The target is ribosomal protein L31e from Giardia, a component of the large ribosomal subunit; the sequence used here may cover only one domain. The site was largely helical, with neighbouring loops, and offered exposed nonpolar side chains bordered by lysines and arginines.

Target sequence: MGIVYEHTIRLNKAVRGKPSKKAAPIAIRAIRAQVEKLAKVEDVRLDPSVNVFVWSRGIRHVPRRIRLEVRLEGDDEHKFAYVINKDVENFKHLTTEKKGSEDGSE

The starting design was an 87-residue minibinder: DFDEIIEFIDPIMEFVVSFIQSGSSISIEEIEFLIYILKTVIKILQDLLDQVGEDDEEEREYLEFYIELGKALIELLKIILEEKKNQ

A model of the two together, with the target as the first chain:
Amino acid sequence: MGIVYEHTIRLNKAVRGKPSKKAAPIAIRAIRAQVEKLAKVEDVRLDPSVNVFVWSRGIRHVPRRIRLEVRLEGDDEHKFAYVINKDVENFKHLTTEKKGSEDGSE
Amino acid sequence: DFDEIIEFIDPIMEFVVSFIQSGSSISIEEIEFLIYILKTVIKILQDLLDQVGEDDEEEREYLEFYIELGKALIELLKIILEEKKNQ
């Protein structure tokens, strides 16, 4: 099993002050940027569950938060992050977590 | 015009999502038709993306978002289709 992260992103904060008709694309950009920093890879791939969740209230209204499962996959030369929506009912007390047996990353 | 195309596309996306969430009884043929429609929409969006200049990153991101959403919905519809074929 490779390294797996669980991370919550405050989407409402990421889109604050931006044009509402671009809220969902901006939220996706924020997700990619935060995952890139968290997993330290440039190749971020989103599961369909992420796209549908971000759009779930239309392009103008993003959900307040999203809980992500981020799987670091690939080999040592071509690592990428695969991102899945962890459809949680309650965001209280959820913190960023790192799990896995191959913690040889920097 | 992108705004007009998006106003046409959003109702299609809403219909597909609401159909998936409601668990409505839909035939295999209807699911296949929805997949065909979504593939056609994606092709139109990809053609539009090819016409947008590389400097228009916001417009490209807007089109890419809908292309990814359409692909996501097709994957969900394919799962439902396979489940119905196995019944």

All structures and binding effects described here were computed, and however reasonable they look, none was measured.

The binder's first and third helices faced the target. Its Met13, Glu14, Val17, Phe65 and Leu69 gathered around target Trp55, while its Glu58, Glu61 and Glu68 formed salt bridges with target Lys22, Arg29 and Arg32, respectively. Each mutant was made from, and compared with, the best design so far, called the current lead.

M13F+E59N was predicted to be helpful. In the binder's first helix, Phe13 lay against target Trp55 as methionine had, perhaps offering the indole a broader, more rigid surface. Binder Asn59 grazed target Lys22, whereas the glutamate had made no lasting contact. Either replacement could have contributed, and both were carried forward.

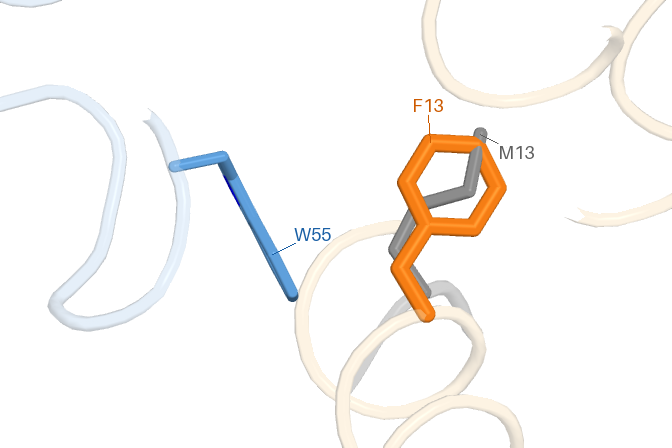
M13F beside target Trp55, with the old side chain gray, the new one orange and target residues blue, as in all close-ups. Only one of the repeated predictions is pictured each time, with dashes for its possible hydrogen bonds; only those that persist from model to model count as bonds in the text.

Y66Q+E75T+L76A was strongly disfavored by the calculation. In the third helix, Tyr66 had covered target Ile59, and Glu75 and Leu76 had rested against target Pro48. The mutant could not be placed reliably on the target. Shrinking side chains at both nonpolar patches may have removed too much buried surface.

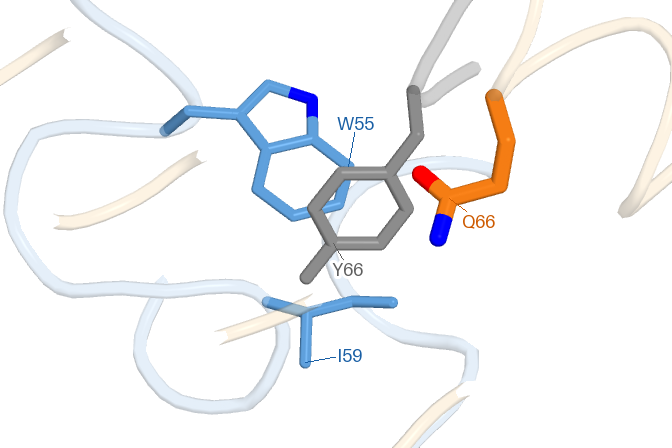
Y66Q with target Trp55 and Ile59.

E68N was predicted to be highly deleterious. Binder Glu68 had paired with target Arg32 while hydrogen-bonding to and leaning on target Asn51. With the shorter, uncharged asparagine, no dependable complex emerged, suggesting that glutamate's charge, reach or both helped anchor the third helix.

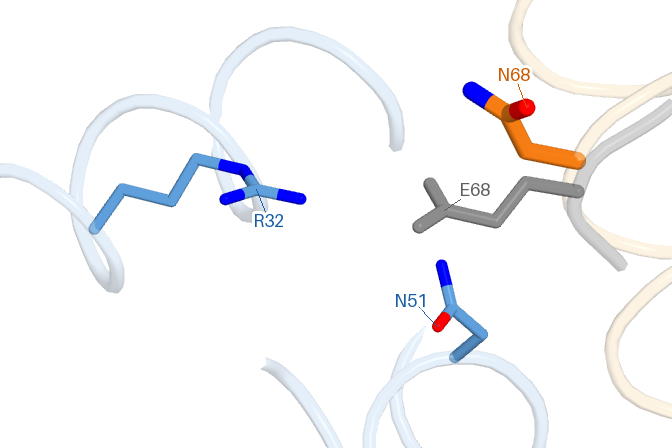
E68N with target Arg32 and Asn51.

F13M+A72S was predicted to diminish binding. The restored binder Met13 still touched target Trp55, and Ser72 kept alanine's contact with target Pro48 while hydrogen-bonding to target Asn51. Binder Val17, however, lost contact with target Val52. A new hydrogen bond need not be a gain, since its partners must first give up water.

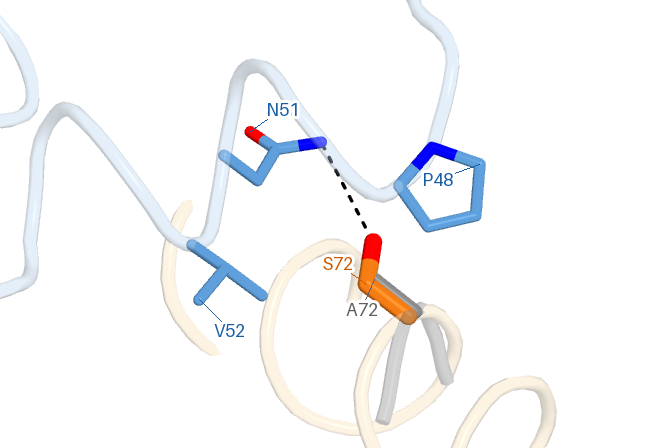
A72S with target Pro48, Asn51 and Val52.

For D3K+E58Q+E68D, the predicted effect was severely harmful, and the binding arrangement became uncertain. Binder Asp3 had formed a salt bridge with target Lys21, Glu58 had brushed target Lys22, and Glu68 had engaged target Arg32 and Asn51. Reversing one charge, removing another and shortening the third acid plausibly spoiled the match to this basic site, though their shares could not be separated.

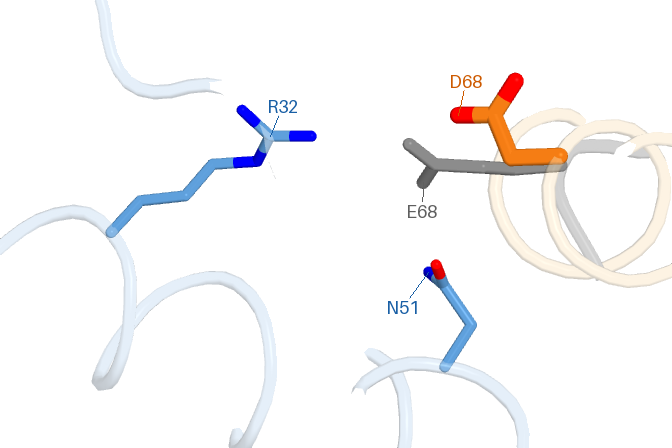
E68D, laid onto the earlier design's pose, with target Arg32 and Asn51.

Y62M+A72S came out neutral in the prediction and was not kept. Binder Tyr62 had touched target Lys21, Lys22 and Ile59; methionine retained only Ile59. Hydrogen bonds appeared from binder Ser72 to target Asn51 and from binder Asp10 to target Trp55, while binder Val17 and Phe65 slipped away from target Val52 and Ile59, respectively.

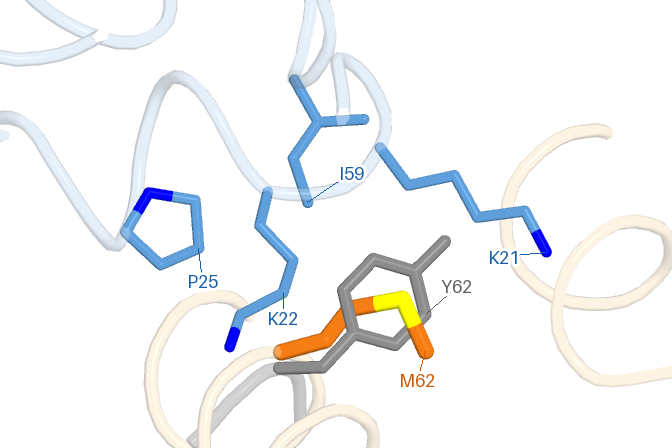
Y62M with target Lys21, Lys22, Pro25 and Ile59.

V17F was predicted to be harmless, but brought no advantage and was left behind. Both side chains at this first-helix position met target Val52 and Trp55, so there seemed to be room for a ring without any reward for it.

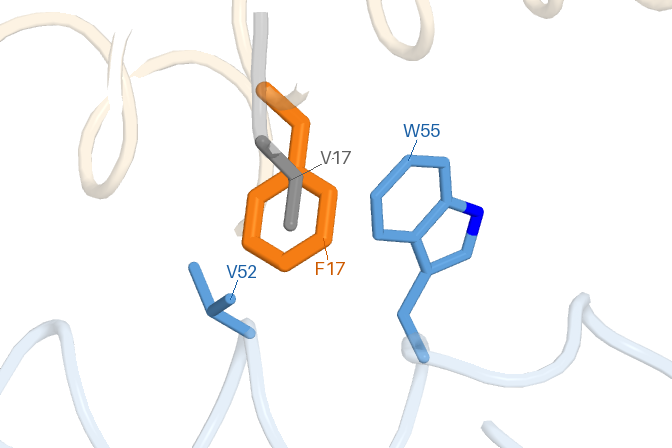
V17F with target Val52 and Trp55.

The calculation heavily disfavored A72M. Binder Ala72 had sat against target Pro48 and Asn51, and with methionine there the model found no convincing placement. The third helix probably approached the target too closely here to accommodate a long side chain.

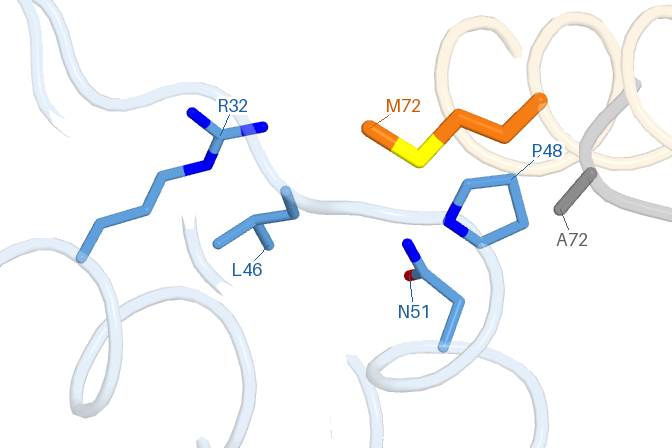
A72M with target Arg32, Leu46, Pro48 and Asn51.

F13Q+Y66F was predicted to diminish binding sharply, leaving no trustworthy structure of the complex. Binder Phe13 had contacted target Trp55, and Tyr66 target Ile59. A polar amide beside the indole was a plausible cause, but loss of the tyrosine hydroxyl could also have mattered.

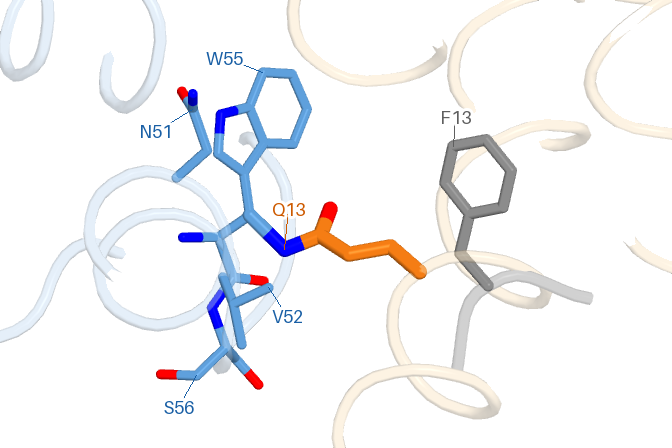
F13Q with target Asn51, Val52, Trp55 and Ser56.

Y62M alone was predicted to boost binding and joined the current lead. Binder Met62 kept tyrosine's contact with target Ile59 but gave up target Lys21 and Lys22, and binder Phe65 also left Ile59. These losses did not explain the gain, although a flexible side chain may have fitted the isoleucine better. Since Y62M+A72S had been neutral, the serine apparently cancelled the benefit.

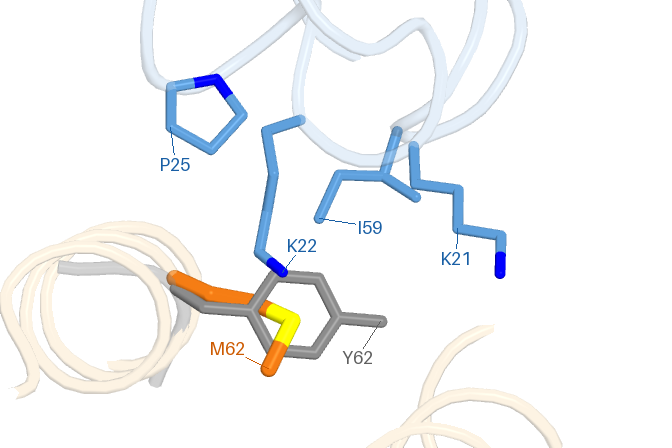
Y62M with target Lys21, Lys22, Pro25 and Ile59.

E14Q made no appreciable difference to predicted binding and was not adopted. Glutamine lay along target Trp55 just as binder Glu14 had, suggesting that this contact did not depend on charge.

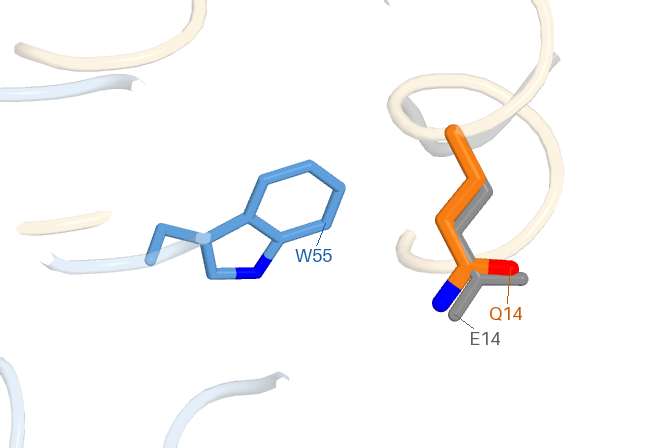
E14Q with target Trp55.

F13M+L73F+I79K was predicted to be deleterious. Binder Leu73 had only skimmed target Val52, whereas phenylalanine pressed against both Val52 and Trp55. Met13 stayed on Trp55, and position 79 remained off the interface. Binder Phe65 regained target Ile59, but Val17 lost target Val52 and Glu68 no longer leaned on target Asn51. The ring may have displaced its neighbours, or giving up Phe13 may have been costly.

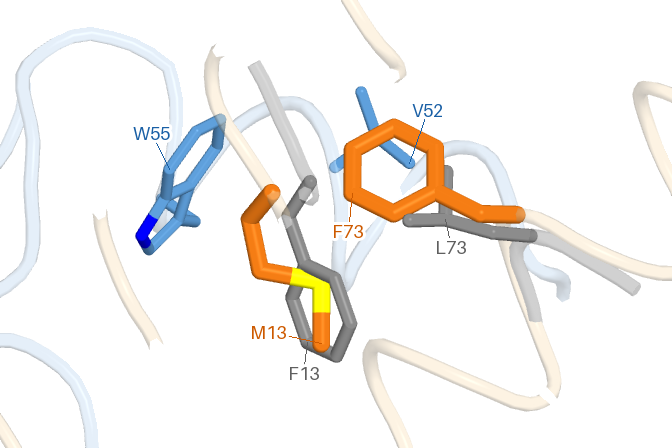
L73F and F13M with target Val52 and Trp55.

V17L+E68S+A72S was disfavored by the calculation. Binder Leu17 preserved the contacts with target Val52 and Trp55, and both serines hydrogen-bonded to target Asn51, but the salt bridge to target Arg32 vanished. That loss and the serine at 72 were both plausible costs. The complex still formed in the model, so Glu68 was not strictly indispensable in this background.

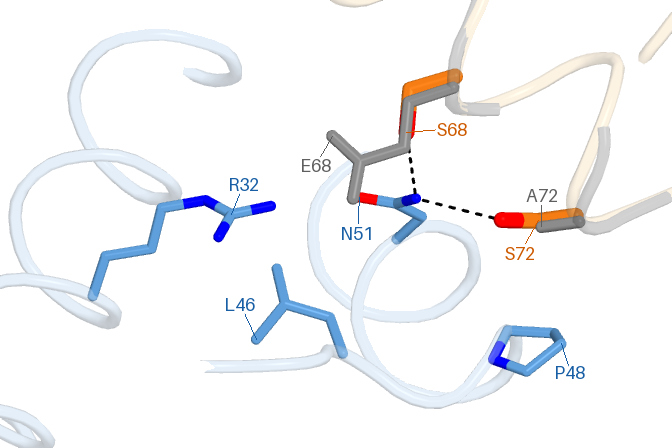
E68S and A72S with target Arg32, Leu46, Pro48 and Asn51.

D10E was predicted to be harmful. In the current lead, binder Asp10 nestled against target Trp55 and hydrogen-bonded to it; glutamate made only glancing contact with Trp55 and target Ile59. With the charge unchanged, the extra methylene probably carried the carboxylate out of position.

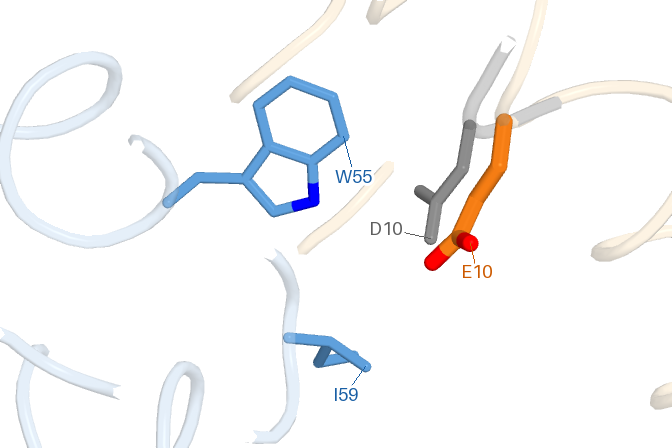
D10E with target Trp55 and Ile59.

D50A+E75Q+K78Q was predicted to be highly beneficial, and all three replacements were kept. Binder Gln75 rested on target Pro48 as glutamate had, while positions 50, in the second helix, and 78 made no persistent target contact before or after. Elsewhere, binder Asp3 gained a salt bridge to target Lys22 and Val17 lost target Val52. The contacts did not readily account for so large a gain; altered charge balance or helix stability might have contributed.

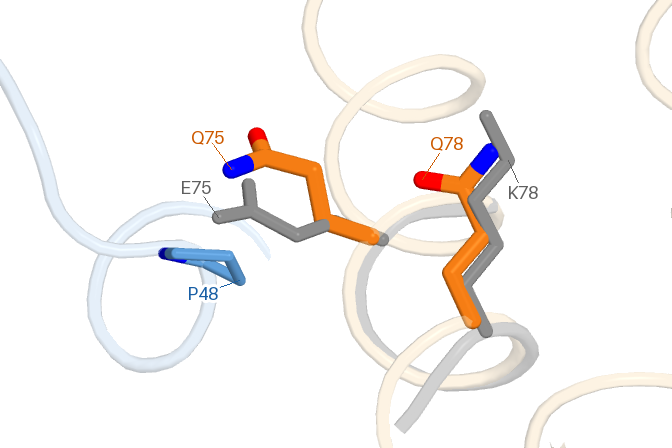
E75Q and K78Q with target Pro48.

L73H was predicted to be very harmful. Binder Leu73 had lightly touched target Val52, and histidine merely grazed Val52 and Trp55. Binder Asp3 lost its salt bridge to target Lys22, and Glu68 lost both its bridge to target Arg32 and its hydrogen bond to target Asn51. A rigid, polar ring here may have shifted the whole binder.

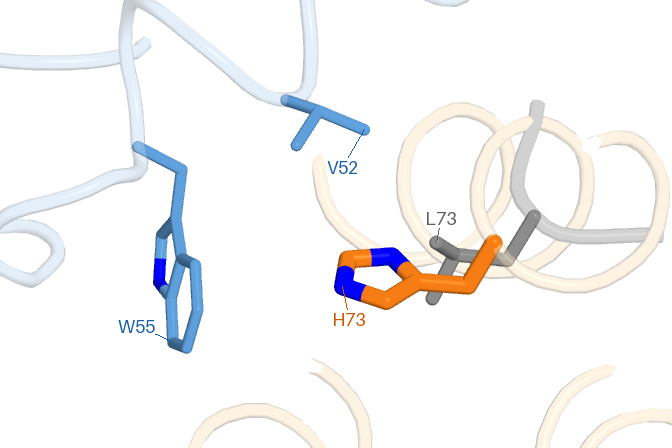
L73H with target Val52 and Trp55.

The best design overall carried M13F+D50A+E59N+Y62M+E75Q+K78Q. It had a confidently modelled interface and was predicted to bind far better than the start.

Final sequence: DFDEIIEFIDPIFEFVVSFIQSGSSISIEEIEFLIYILKTVIKILQDLLAQVGEDDEENREMLEFYIELGKALIQLLQIILEEKKNQ

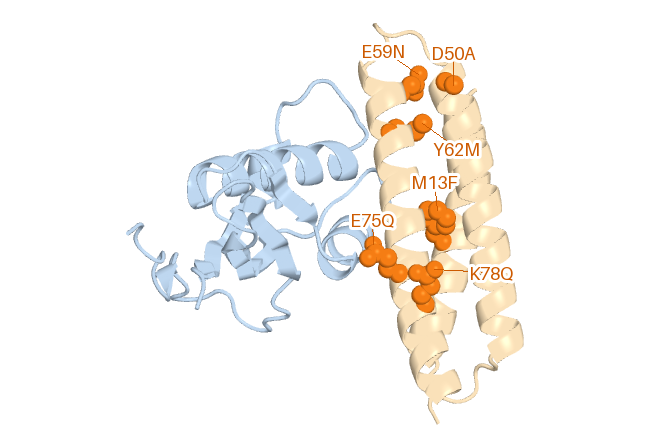
The final complex, with the target pale blue, the binder pale orange and side chains that differ from the start as orange spheres.

The predictions favored a largely nonpolar cover over target Trp55, supplied by binder Phe13, Phe65 and Leu69, with the short Asp10 providing a hydrogen bond. Phe65 also spanned target Ala24, Pro25 and Ile28, though neither it nor Leu69 was varied. Met62 and Tyr66 covered target Ile59, with methionine preferred to tyrosine at 62. Target Pro48 suited a small alanine at binder position 72, accompanied by Gln75 and Leu76. Around these patches, binder acids met the target's basic residues: Glu68 at Arg32 had the clearest support, alongside Glu61 at Arg29 and Asp3 and Glu58 at Lys22. Binder positions 14 and 17 tolerated some variation.

The calculations argued against shortening or neutralizing binder Glu68, lengthening Asp10, putting methionine or serine at 72, and placing histidine at 73. Mutants that gave up Phe13 or Tyr66, or carried phenylalanine at 73, also fared worse, though always in company with other replacements.